Scientist: A methionine on a helix of the target lies against two isoleucines of our nanobody. The target is 50S ribosomal protein L29 from Sharpea azabuensis, or possibly one domain of it.

Target sequence: MSMIDCINHKNSKERRRAELMSEMNNDIEALWSMQMRLRKTEASSDILVMLSRAREQISIERRKIVAEMNKGANNK

Starting nanobody: QVQLQESGGGLVQAGGSLRLSCVASGRSIGRFLVVWFRQAPGKERKFVAAIILGFTIPAESVKGRFTISRDNAKNTVHLQMNSLKPEDTAVYYCHSIDFRTPNSYWGKGTQVTVSS

Predicted starting complex, target first:
Amino acid sequence: MSMIDCINHKNSKERRRAELMSEMNNDIEALWSMQMRLRKTEASSDILVMLSRAREQISIERRKIVAEMNKGANNK
Amino acid sequence: QVQLQESGGGLVQAGGSLRLSCVASGRSIGRFLVVWFRQAPGKERKFVAAIILGFTIPAESVKGRFTISRDNAKNTVHLQMNSLKPEDTAVYYCHSIDFRTPNSYWGKGTQVTVSS
């Protein structure tokens, strides 16, 4: 693997991670907004709980990604 | 701008299985909250199972017997119903709720009848 290939591979990984983080943030916001809309209706409490669990699980995955990023930064 | 069409209902003996499909047209529902409801005659409409972003939850009464899944390539959500009981007899409805707007859509329903 050439040095140019290694640099491009690293940049592609960082770009994909940034895109994933943005999608996760957007999904958390959209799930919250959906949950607030559904609370004004006769939506099942099970659905509202599922939306909260989905937001929490996405937040956990986001924290794992941030932790991985911080390990890389600290290992400069 | 989304039309939903349920299918897969019918008459089945207790212990049997059915697979319901909810096919959407107009727009992708791949990121929508999709909920299966059912309504037996003279009863309130009840939650059966829901799916969003790969997360699923069945109602307690069907947990372990029913599985909701999504096929985004076909713009379709499925409800696999196993170990059917007479009390599962109802009209089953697909409800799709837009991820980012208050828009939502209902199908016309499909009848499931479970004989003893």

Colleague: That is target Met50, numbering each chain sequentially rather than by an antibody scheme. The structures are modelled, and every effect comes from comparing predicted interfaces, not from measurement.

Scientist: Call the best design so far the parent. If the binder carries Arg31 to Lys in CDR1, with Ile52 to Val and Ile57 to Ala in CDR2, does binding get stronger?

Colleague: Yes, it is predicted to, and this becomes the parent. Arg31 pairs with target Asp27, whereas Lys31 bridges to Glu23 as well. Val52 gives up target Met34, and Ala57 adds Asp46 alongside Met50. Better charge pairing may help, but the changes share the credit.

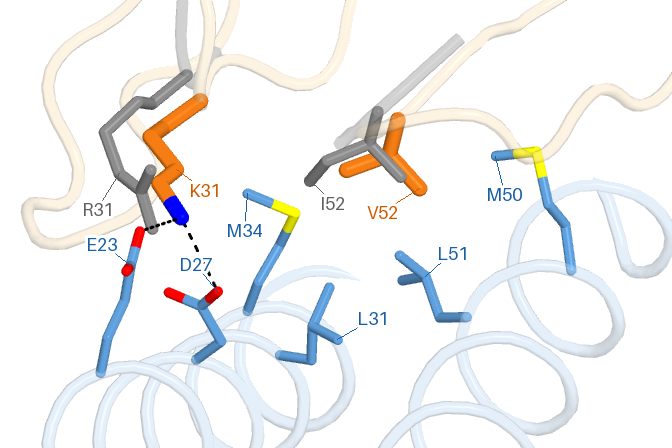
Ile52 to Val and Arg31 to Lys near target Glu23, Asp27 and Met50, with old side chains gray, new ones orange and target residues blue. These views use one predicted model apiece and draw its polar contacts as dashes; the text follows the consensus of the predictions, so the two can differ.

Scientist: What is the net effect of Ala50 to Tyr in CDR2 with Phe99 to Trp in CDR3?

Colleague: A large predicted loss, with no reliable placement of the binder. In the parent, Ala50 rests against target Ile47, and Phe99 against Asp27, Ala30, Leu31 and Met34. The larger rings may not fit.

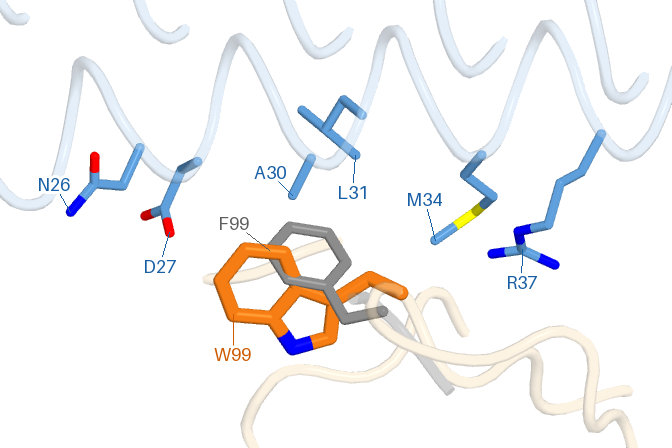
Phe99 to Trp near target Asp27, Ala30, Leu31 and Met34.

Scientist: Do Gly30 to Ile, Leu33 to Ile and Arg100 to His damage the interface?

Colleague: Yes, predicted binding suffers badly. His100 lacks the arginine's salt bridge to target Asp27 and hydrogen bond to the Asn26 backbone. Ile33 trades target Ile47 for Met50 and Leu51, while position 30 makes no lasting contact either way. The cause can't be singled out.

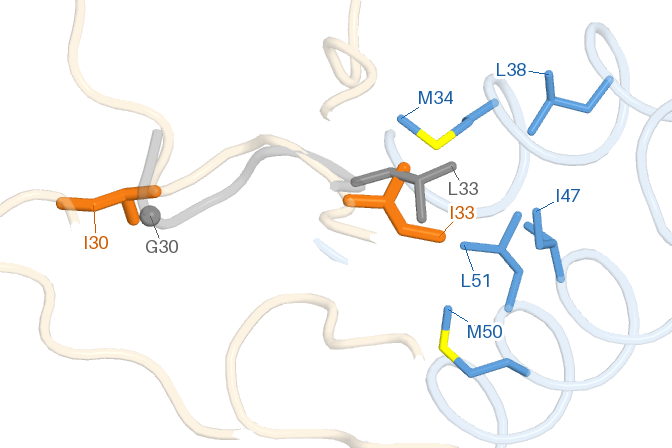
Leu33 to Ile and Gly30 to Ile, with target Met34, Ile47, Met50 and Leu51.

Scientist: Would Phe55 to Leu and Ala57 to Ile in CDR2 strengthen binding?

Colleague: No, it is expected to weaken. Leu55 swaps target Gln57 for Arg53, and Ile57 loses Asp46. Binder Phe47, Ala50 and Val52 also shed contacts, suggesting that the surrounding packing shifts.

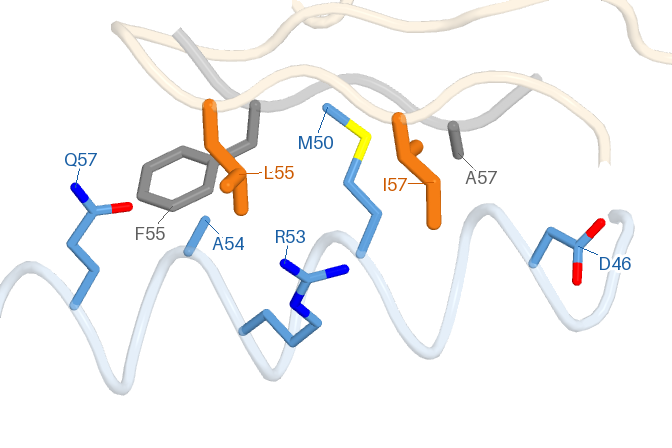
Phe55 to Leu and Ala57 to Ile near target Asp46, Met50 and Arg53.

Scientist: What comes of Lys31 to Trp, Val52 to Ile and Pro102 to Tyr?

Colleague: A steep predicted loss, and the model can't settle on a pose. Tryptophan cannot replace the lysine's salt bridges to target Glu23 and Asp27, which is one plausible cause. Tyr102 also adds bulk where proline only grazes target Arg37.

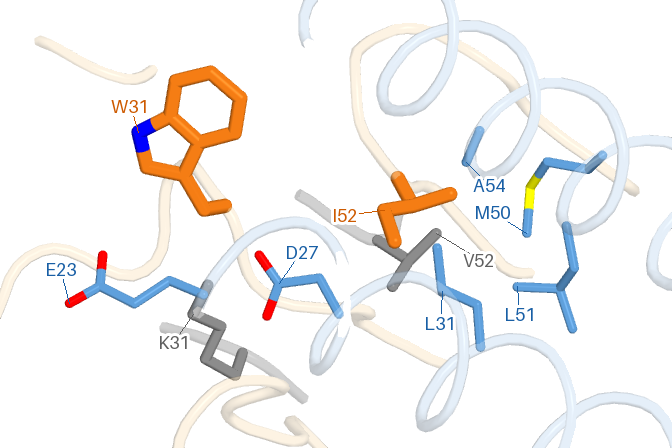
Val52 to Ile and Lys31 to Trp near target Glu23, Asp27, Leu31 and Met50.

Scientist: Does pairing Phe99 to Trp with Pro102 to Gly harm the interface?

Colleague: Yes, binding likely suffers. Trp99 touches the same target residues as phenylalanine, but binder Arg100 and Thr101 lose their hydrogen bonds to target Asn26 and Arg37. CDR3 may sit differently.

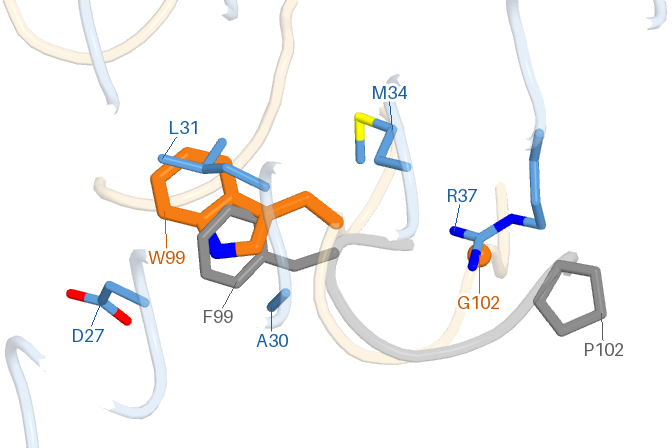
Phe99 to Trp and Pro102 to Gly near target Ala30, Met34 and Arg37.

Scientist: With Pro58 to Tyr and Arg100 to His, is binding any tighter?

Colleague: Yes, by the prediction, and this is the new parent. The contacts don't explain it well. Tyr58, like proline, only brushes target Asp46, and His100 gives up the salt bridge to Asp27. That bridge appears dispensable here.

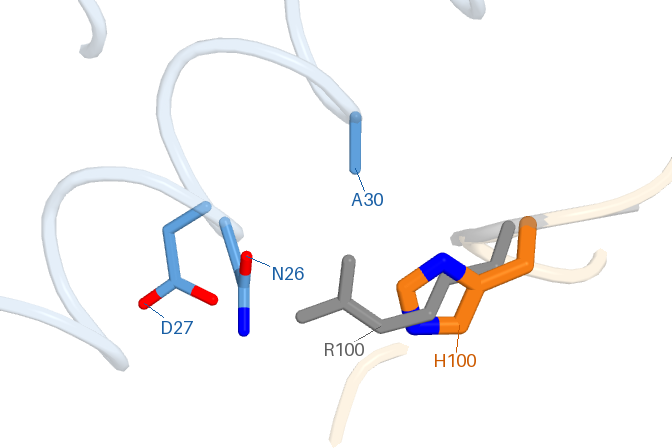
Arg100 to His near target Asn26, Asp27 and Ala30.

Scientist: What is the net result of Phe99 to Trp, His100 to Arg and Pro102 to Gly?

Colleague: A large computed loss. Arg100 regains target Asp27, but Trp99 moves from Ala30 toward Met34, and binder Asp98 loses its backbone hydrogen bond to Arg37. Every variant with Trp99 so far loses, hinting that it is too bulky for this spot.

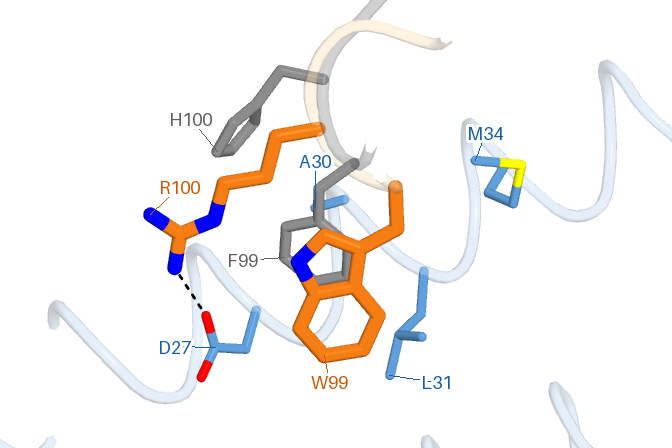
Phe99 to Trp and His100 to Arg near target Asp27, Ala30 and Met34.

Scientist: Do Lys31 to Arg, Phe55 to His and Phe99 to Val hurt?

Colleague: Yes, severely, in the model. Arg31 loses target Glu23, the more polar His55 leaves Met50 and Ile58, and the shorter Val99 no longer reaches Asp27. Any of these could contribute.

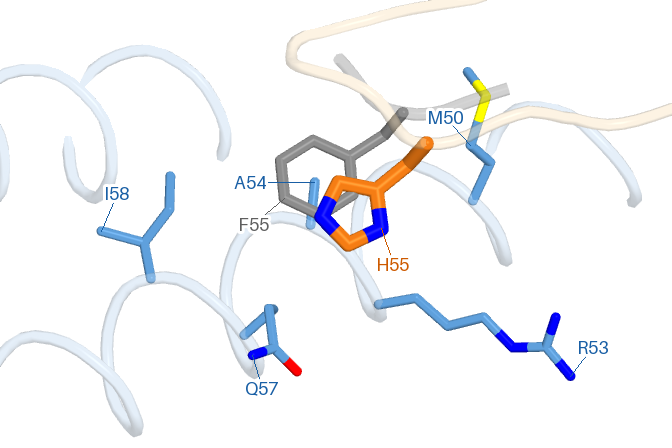
Phe55 to His near target Met50, Ala54, Gln57 and Ile58.

Scientist: If the binder carries Leu33 to Ile and Phe55 to Val, does it hold more strongly?

Colleague: No, predicted binding is far weaker. Ile33 exchanges target Ile47 for Met50. Val55 keeps Ala54 and gains Arg53, but loses Met50, Gln57 and Ile58, so the nonpolar packing seems thinner.

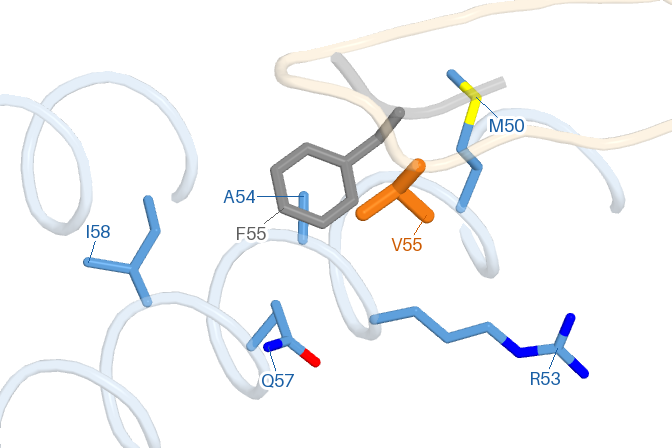
Phe55 to Val near target Met50, Arg53, Ala54 and Ile58.

Scientist: And the net effect of Leu33 to Ile, Phe55 to Val and Pro102 to Gly?

Colleague: A predicted gain, making this the parent. Ile33 now lies against target Leu51, and Val55 holds Met50, Arg53 and Ala54. Binder Leu53 and Ile97 pick up target Ile58 and Met34, although the backbone hydrogen bonds to Arg37 go. Only Gly102 separates this from the previous variant, yet it hardly touches the target. Its flexibility may let these particular side chains settle, a benefit not evident in the variants with Trp99.

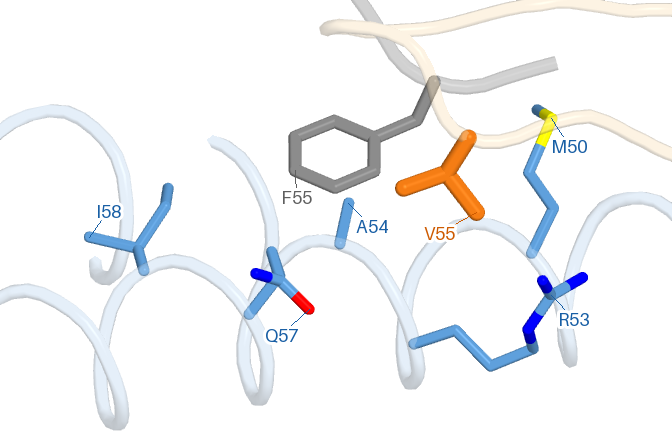
Phe55 to Val beside target Met50, Arg53 and Ala54.

Scientist: Do Asp98 to Asn, Asn103 to Glu and Ser104 to Glu in CDR3 damage anything?

Colleague: No, binding likely holds about level, and the parent stays. Position 98 only skims target Met34, and the other two make no stable contact before or after.

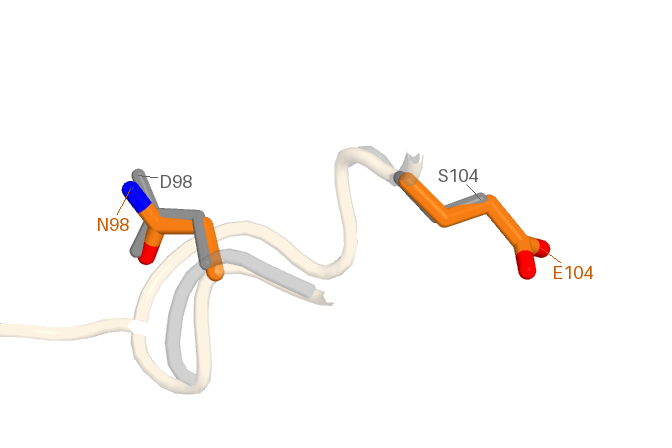
Asp98 to Asn and Ser104 to Glu, with no target residue close enough to draw.

Scientist: Would Lys31 to Gln, Phe99 to Asn and Gly102 to Ser make binding stronger?

Colleague: No, it is predicted to weaken sharply, with no dependable pose. Gln31 has no charge to offer target Glu23 and Asp27, and Asn99 puts a small polar group where a ring covers Ala30 and Leu31. Ser102 may also restrict the loop.

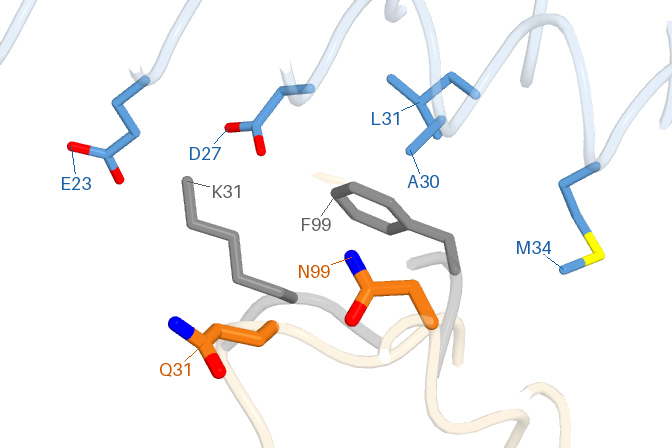
Phe99 to Asn and Lys31 to Gln, laid onto the parent's pose, near target Glu23, Asp27 and Leu31.

Scientist: What is the net effect of just Asp98 to Asn and Asn103 to Glu?

Colleague: Essentially none is predicted, so neither is kept. Both positions remain peripheral, and comparison with the earlier triple change suggests that binder Glu104 matters little too.

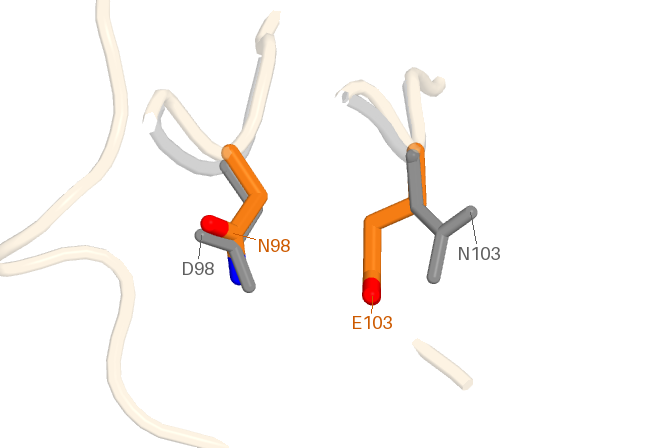
Asp98 to Asn and Asn103 to Glu, with no target residue near enough to show.

Scientist: Is the interface harmed by Ile51 to Met, Tyr58 to Gly and Gly102 to Arg?

Colleague: Yes, predicted binding drops a long way. Unlike glycine, Arg102 hydrogen bonds to target Ser33 and presses on Met34 and Arg37, where like charges may repel. Positions 51 and 58 stay marginal, though they could affect the shape of CDR2.

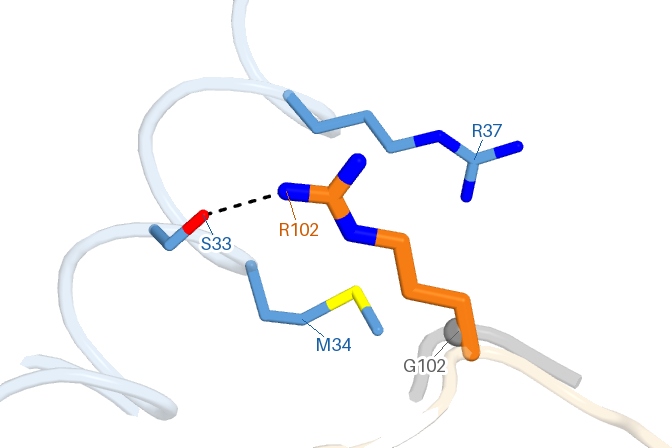
Gly102 to Arg near target Ser33, Met34 and Arg37.

Scientist: With Thr56 to Val, Tyr58 to Met and Ala59 to Glu, does binding improve?

Colleague: No, it is expected to stay about the same, and the parent stands. Position 56 bonds to target Arg53 through its backbone, which valine preserves. Positions 58 and 59 still only graze target Asp46.

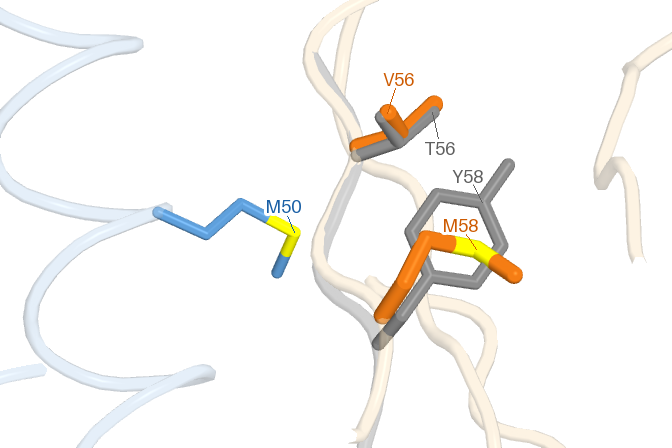
Thr56 to Val and Tyr58 to Met, with target Met50.

Scientist: Which design is best overall?

Colleague: The current parent, with a confidently modelled interface and far better predicted binding than the start. It carries forward Lys31, Ile33, Val52, Val55, Ala57, Tyr58, His100 and Gly102.

Final sequence: QVQLQESGGGLVQAGGSLRLSCVASGRSIGKFIVVWFRQAPGKERKFVAAIVLGVTAYAESVKGRFTISRDNAKNTVHLQMNSLKPEDTAVYYCHSIDFHTGNSYWGKGTQVTVSS

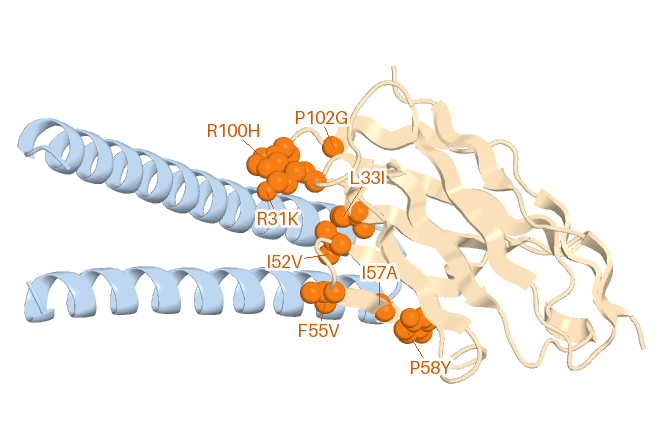
The final complex, with the target pale blue, the binder pale orange and side chains that differ from the start as orange spheres.

Scientist: So what does this target want from a binder?

Colleague: The predictions favor compact nonpolar side chains around target Met50, from binder Ala50, Val52, Val55 and Ala57. Binder Ile33, Val35, Phe47, Leu53 and Ile97 extend that packing to target Leu51, Ile47, Ile58 and Met34. They also favor lysine at binder 31, facing target Glu23 and Asp27, and phenylalanine at 99, over Ala30 and Leu31. In the final model, binder His100 hydrogen bonds to Asp27, and Ile33 with Val55 appears to depend on glycine at 102.

Binder positions 56, 58, 59, 98, 103 and 104 tolerate some substitutions. The things to avoid, all inferred from combined changes, are losing the charge at 31, replacing Phe99, putting a large ring at 50 and placing a positive charge at 102 beside target Arg37.